A tryptophan lay exposed on a strand of the target, a YaeQ family protein from Pseudomonadota, sharing that face with a methionine, a tyrosine and several polar side chains. A 72-residue minibinder met this surface with its first and third helices. All structures and outcomes here were computed by a prediction model that scored the interface, and none was confirmed by experiment.

Target: MALKSTIFKVDLQIADMDRHYYADHALTLARHPSENDERLMARVLAFALHADDTLAFANGLTSNDEPDLWKRELTGDISLWVDVGQPEEKLLRKASHRAREVVLLCFGRTAEVWWAQNRSALERYDNLKVLHLSQEAVQALAALVERTMRLQCTIQDGQIWLGHERQTVQLEVAVWKQPKAGPR

Starting binder: NMTPEEKAAMLAAYKEFGRLFKEMRKAKKAGNNKKAKKIYKKLQKIAKKYPSSLMRFPLQVAELVMAPVLAQ

Predicted starting complex, target first:
């Protein structure tokens, strides 16, 4: 039995009032057979929070050498590395050495335990930002999933509204770690 | 499609919408419902003057934020 990724089409409208970023994106996402809708939507949210014309999804779930999302320069330099979930500390260490900026969008039922276990080791990575998406929020986002989605995202003063006209999730992403003297 | 001048005006309107949205939420959080309603009317005027697919949802979000105040 061969397991294949499921393809999702997402038209994502972003009105980010904190970054002054207003754009439409036509996204194609492959959900890996071992990936659930919570992780899929965590990747969509990470995209909305960091989007520009250079942000792309990558193969982080199946490759230790790729993030979930990244921004790459034409030279191949990695300006932004974004992972979602609860990666091993060593993978974040590798990312911190390879990319100018690193973001983890941490989520899952055990996220706070994971953070307690890893926070001391992670504090040394000056270019690492750690965000937390609550289990309640990611479950609400997962409920939006369809094979073809037209999603709208408004961000203001750290509040995020993501959904469509009939069903909107309001959430906030906590900052567990800020980068030190981080680039902007 | 849009002229450079029209695009610049639209982007300025988006920025003003964001500034007013912040002030509306600040007023609501402080319990100043009269001020919050006044600002909400300004948001509606901006969205009406610059109708676009990118403005429709932000206005709907403003309506959701204001629903408890408007229902009184």
């Amino acid at each position: 039995m061969a397991l294949k990724s499921t393809i999702f089409k997402v038209d994502l409208q972003i009105a980010d009032m904190d970054r002054h970023y207003y754009a439409d994106h036509a996204l194609t996402l492959a959900r890996h057979p071992s990936e659930n809708d919570e992780r899929l939507m965590a990747r969509v949210l990470a995209f909305a929070l960091h989007a520009d014309d250079t942000l792309a999804f990558a193969n982080g779930l199946t490759s230790n050498d790729e993030p979930d999302l990244w921004k790459r320069e034409l030279t191949g330099d990695i300006s932004l590395w974004v992972d979602v979930g609860q990666p091993e500390e060593k993978l974040l260490r590798k990312a911190s050495h390879r990319a100018r900026e690193v973001v983890l969008l941490c989520f899952g039922r055990t996220a706070e335990v994971w953070w307690a276990q890893n926070r001391s080791a992670l504090e040394r990575y000056d270019n690492l930002k750690v965000l937390h998406l609550s289990q309640e929020a990611v479950q609400a986002l997962a409920a939006l999933v369809e094979r073809t989605m037209r999603l709208q995202c408004t961000i203001q003063d750290g509040q995020i509204w993501l959904g469509h006209e009939r069903q909107t999730v309001q959430l906030e992403v906590a900052v567990w770690k800020q980068p030190k003297a981080g680039p902007r | 499609n849009m002229t450079p001048e029209e695009k610049a005006a639209m982007l300025a309107a988006y920025k003003e919408f964001g500034r007013l949205f912040k002030e509306m939420r600040k007023a609501k959080k402080a319990g100043n419902n009269k001020k919050a309603k006044k600002i909400y009317k300004k948001l509606q005027k901006i969205a009406k003057k610059y109708p676009s697919s990118l403005m429709r949802f932000p206005l709907q979000v403003a309506e959701l934020v204001m629903a408890p105040v408007l229902a009184q």

Each trial altered the parent, the best design up to that point, and every change was in the binder.

## Trial 1: R25H+S53Q

R25, in the first helix, hydrogen-bonded to target Q156 and touched target Q159 and W161, while S53, in the third, bonded to target Q13. The changes were predicted to destabilize the complex greatly and were dropped. H25 made no lasting contact, and Q53 touched Q13 without bonding. Lost hydrogen bonds at either position may have been responsible.

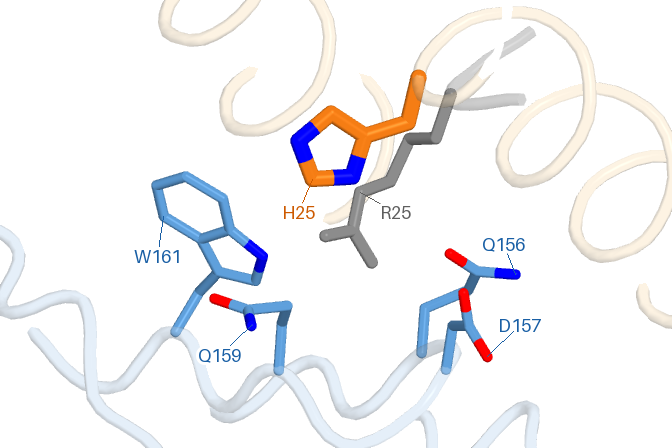
R25H near target Q156, D157, Q159 and W161, with the old side chain gray, the new orange and the target's residues blue. Throughout, dashed lines are the polar contacts of just the one model drawn; the description keeps to bonds found in a majority of the models.

## Trial 2: K15E+S53T+L64F

K15 rested against target H20, S53 bonded to target Q13, and L64 grazed target T168. Inferior by the score, the variant was set aside. E15 gained a hydrogen bond to H20, T53 kept the Q13 bond, and F64 brushed target Q170, none of which explained the decline.

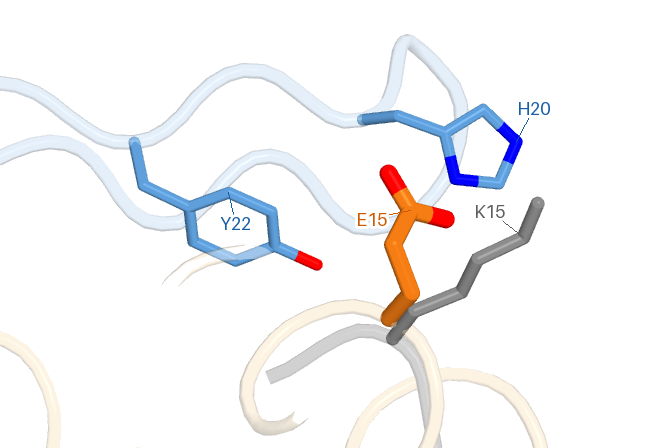
K15E beside target H20 and Y22.

## Trial 3: Y14I+F21N+Q60Y

Y14 lay against target Y22 with a backbone hydrogen bond, F21 touched target M17 and Q156, and Q60 skimmed target E165. This combination was superior by the score and became the parent. In a shifted pose, I14 still touched Y22, N21 hydrogen-bonded to Q156, and Y60 had no regular partner. Binder L11 and K15 reached Y22, while R25 lost its bonds to Q156. Pairing two amides may have helped, but no change was isolated.

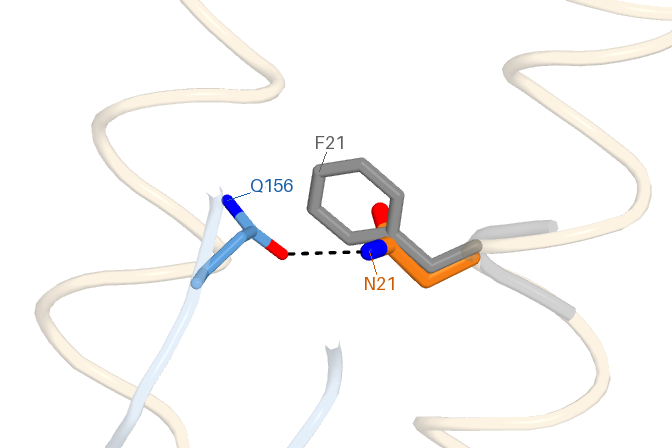
F21N beside target Q156, with the old binder overlaid on the new pose.

## Trial 4: I14Y+P58N

I14 touched target Y22, and P58, in the third helix, sat against target M17 and T154. The changes were predicted to stabilize the complex, and both were kept. The pose moved again, with Y14 against Y22 and N58 touching M17 while hydrogen-bonding to T154. Binder G18 and K22 gained backbone hydrogen bonds with target Q156, and K22 formed a salt bridge with target D157. Asparagine can donate hydrogen bonds where proline cannot, though the restored ring or the new seating could also have contributed.

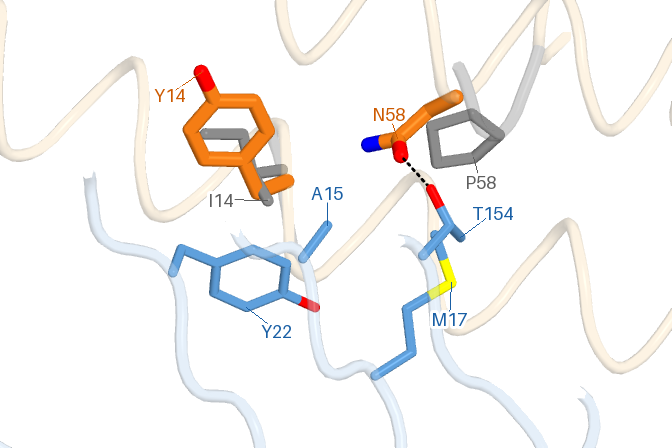
P58N and I14Y near target M17, Y22 and T154, with the old binder overlaid on the new pose.

## Trial 5: L11I+F17Y+R25E

Along the first helix, L11 touched target Y22, F17 touched target M17, and R25 now formed a salt bridge with target D157. By the model, the variant was far less likely to bind. Y17 retained M17, but I11 scarcely reached Y22. E25 bonded to target Q156 while bringing a negative charge close to D157, whose salt bridge passed to binder K29. Repulsion plausibly helped to break the bonds that G18 and K22 had made.

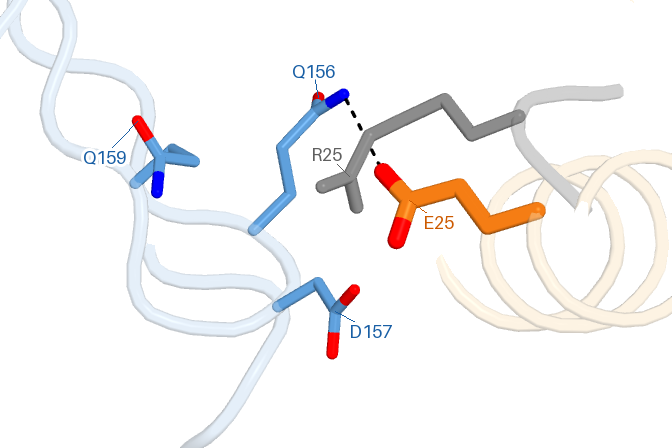
R25E near target Q156, D157 and Q159.

## Trial 6: L11V+V61S

L11 leaned on target Y22, and V61, in the third helix, on target W161. The score placed this pair far below the parent. V11 lost regular contact, while S61 stayed against the tryptophan. Either smaller side chain probably buried less aromatic surface, and a hydroxyl is a poor substitute for hydrocarbon against a ring.

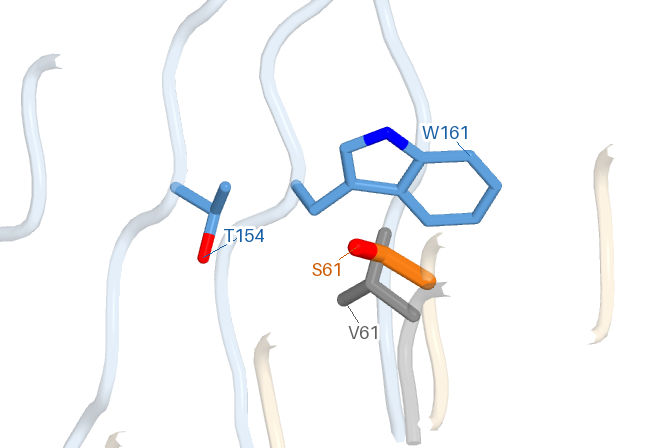
V61S beside target T154 and W161.

## Trial 7: N58F+Y60Q

N58 touched target M17 and bonded to target T154, while Y60 now lay along target E165 and bonded to its backbone. A large destabilization was predicted. Q60 preserved those E165 contacts and added a bond to target T168. F58 touched target A15, M17 and T154 without a hydrogen bond, and binder F17 lost M17. The bulky ring may have crowded its neighbors while depriving the threonine of a polar partner.

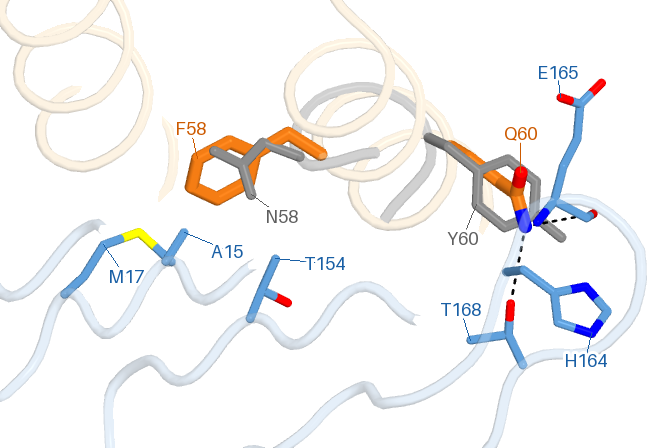
Y60Q and N58F among target M17, T154, E165 and T168.

## Trial 8: Y14V+K22Y

Y14 touched target Y22, and K22 engaged target Q156 and D157. The result was far inferior by the score. The model could not place this binder reliably, leaving no contacts to interpret. Tyrosine cannot form lysine's salt bridge, and valine offers less surface than a ring, so either change might have hurt.

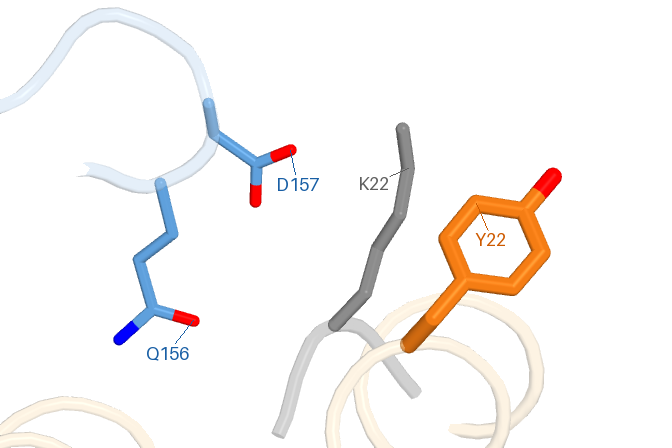
K22Y near target Q156 and D157.

## Trial 9: L54D+L64I

In the third helix, L54 nestled among target Q13, I14, A15 and Q152, and L64 now touched target W161. Binding became much less likely, by the model. I64 retained W161, but D54 kept only Q13 and lay near target D24. Exchanging a nonpolar anchor for a carboxylate beside a like charge was the probable cost.

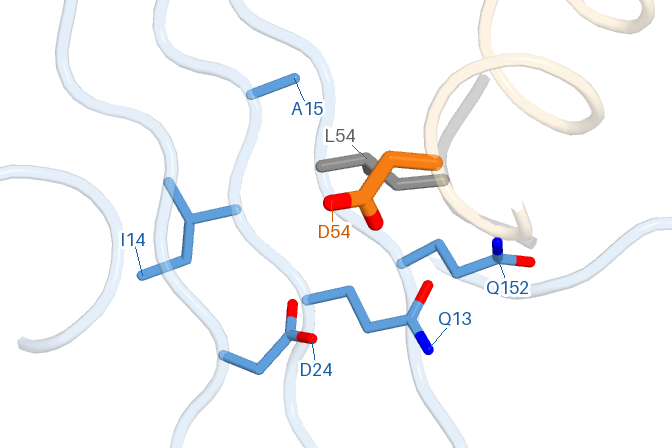
L54D among target Q13, I14, A15, D24 and Q152.

## Trial 10: Y14I+R56N

Y14 rested on target Y22, and R56 formed a salt bridge with target E165. Together the changes were predicted to destabilize the complex severely. I14 still touched Y22, but N56 had no steady partner, and binder S53 lost its bond to target Q13. Since isoleucine had occupied position 14 in an earlier parent, the missing charge pair seemed the likelier cause, though both could have contributed.

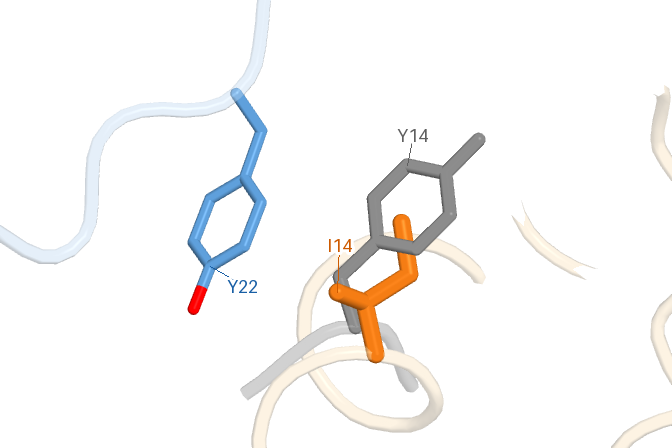
Y14I beside target Y22.

## Trial 11: R56K+Y60F

R56 paired with the charge of target E165, and Y60 touched the same residue and bonded to its backbone. The variant was about level by the score, so the parent stayed. K56 kept the salt bridge, and F60 kept the contact without the hydrogen bond. A positive charge and an aromatic ring apparently sufficed here.

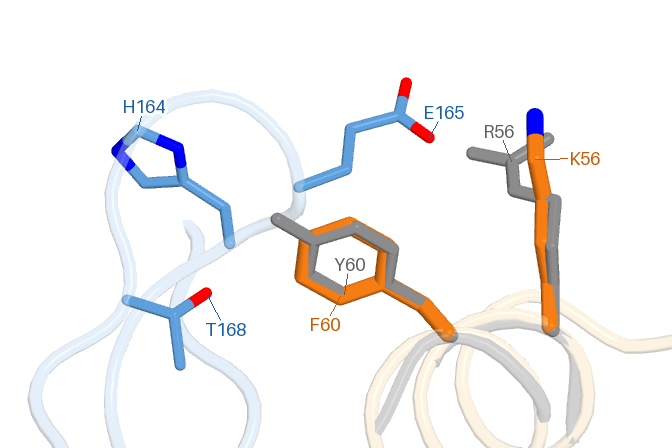
Y60F and R56K near target H164, E165 and T168.

## Trial 12: G18F+N21K+K22S

G18, N21 and K22 all made hydrogen bonds with target Q156, and K22 also paired with target D157. The model judged the variant far less likely to bind and found no dependable arrangement for it. A ring in place of glycine may have obstructed the helix's approach, but an amide and the D157 partner were removed too.

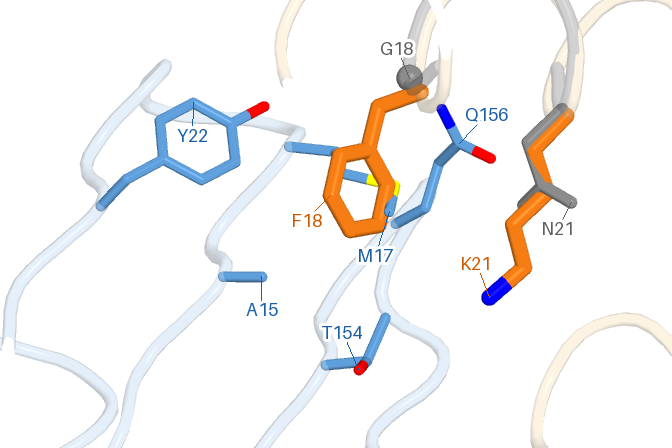
G18F and N21K near target M17, Y22 and Q156, with the variant overlaid on the parent's pose.

## Trial 13: L54E+F57N

L54 covered target Q13 to A15 and Q152, while F57 spanned target Q152 to T154, W161, G163, H164 and T168. The pair proved greatly inferior by the score, and its placement was uncertain. Polar side chains, which are costly to strip of water, presumably could not replace these broad nonpolar contacts.

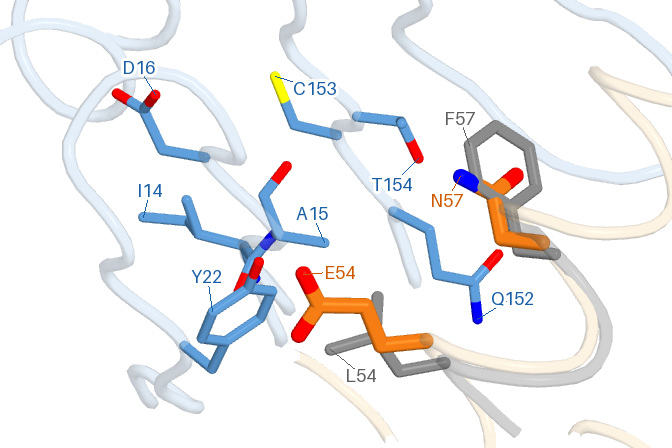
F57N and L54E near target I14, A15, Q152, C153 and T154, with the variant overlaid on the parent's pose.

## Trial 14: K15F+L54F

K15 only brushed target Y22, and L54 occupied its patch around target I14. These changes were predicted to destabilize the complex strongly. F15 touched target H20 and Y22. F54 kept target Q13 but left I14, A15 and Q152 for Y22, A23 and D24, and binder F57 lost target T154 and G163. The ring perhaps did not fit where leucine had, suggesting that shape mattered as well as hydrophobicity.

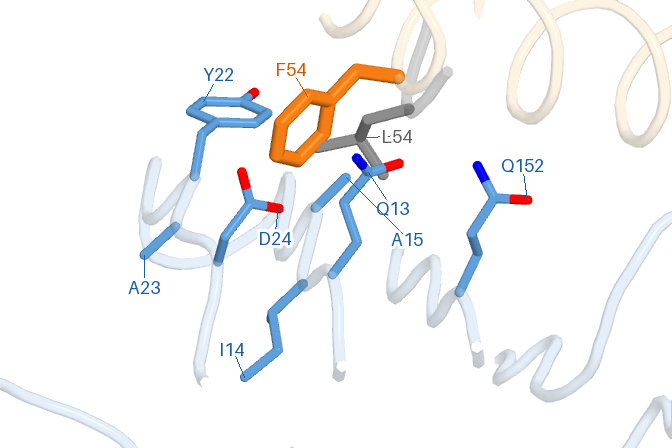
L54F among target Q13, I14, A15, Y22, A23 and D24.

## Trial 15: G18A+Y50H

G18 made a backbone hydrogen bond with target Q156, while Y50, in a loop, had no persistent target contact. Superior by the score, this variant replaced the parent. A18 kept the bond and reached target M17, whereas H50 remained off the interface. Binder K15 gained target H20, and S53 a backbone bond with target Q152. Alanine's methyl probably filled a small gap and favored the helix, although H50 could have acted indirectly.

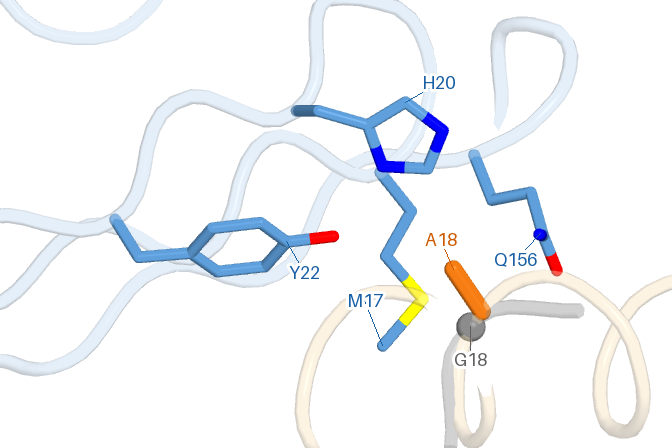
G18A near target M17, H20, Y22 and Q156.

## The resulting design

The best design came from trial 15 and carried G18A+F21N+Y50H+P58N+Q60Y. It was far superior to the start by the score, with a confidently predicted interface.

Final binder: NMTPEEKAAMLAAYKEFARLNKEMRKAKKAGNNKKAKKIYKKLQKIAKKHPSSLMRFNLYVAELVMAPVLAQ

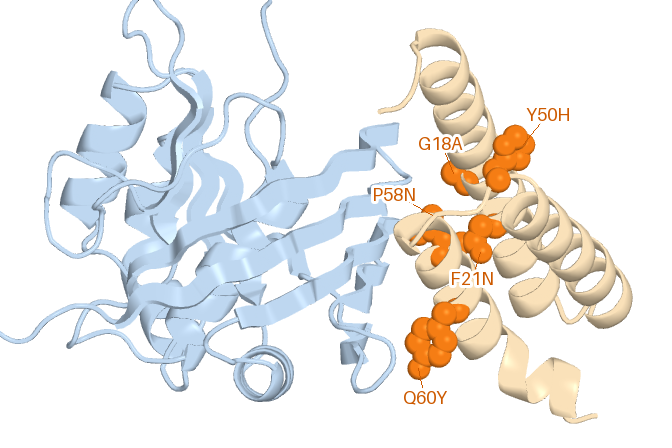
The final complex, with the target pale blue, the binder pale orange and side chains that differ from the start as orange spheres.

Because changes always came in groups, the preferences of single positions remained inferences. In the binder's first helix, the predictions favored substantial hydrophobic side chains at 11, 14 and 17 against target Y22 and M17, a small residue at 18, an amide at 21 for target Q156, and positive charges at 22 and 25 for target D157.

In the third helix, they favored serine at 53 for target Q13, leucine at 54 and phenylalanine at 57 across the strands, and asparagine at 58 for target T154. Target E165 suited a cation at 56 and a ring at 60, while nonpolar residues at 61, 64 and 65 covered target W161. The predictions disfavored acids near target D24 or D157, bulky rings at binder positions 18, 54 and 58, and smaller or polar replacements for the nonpolar anchors at 11, 54, 57 and 61.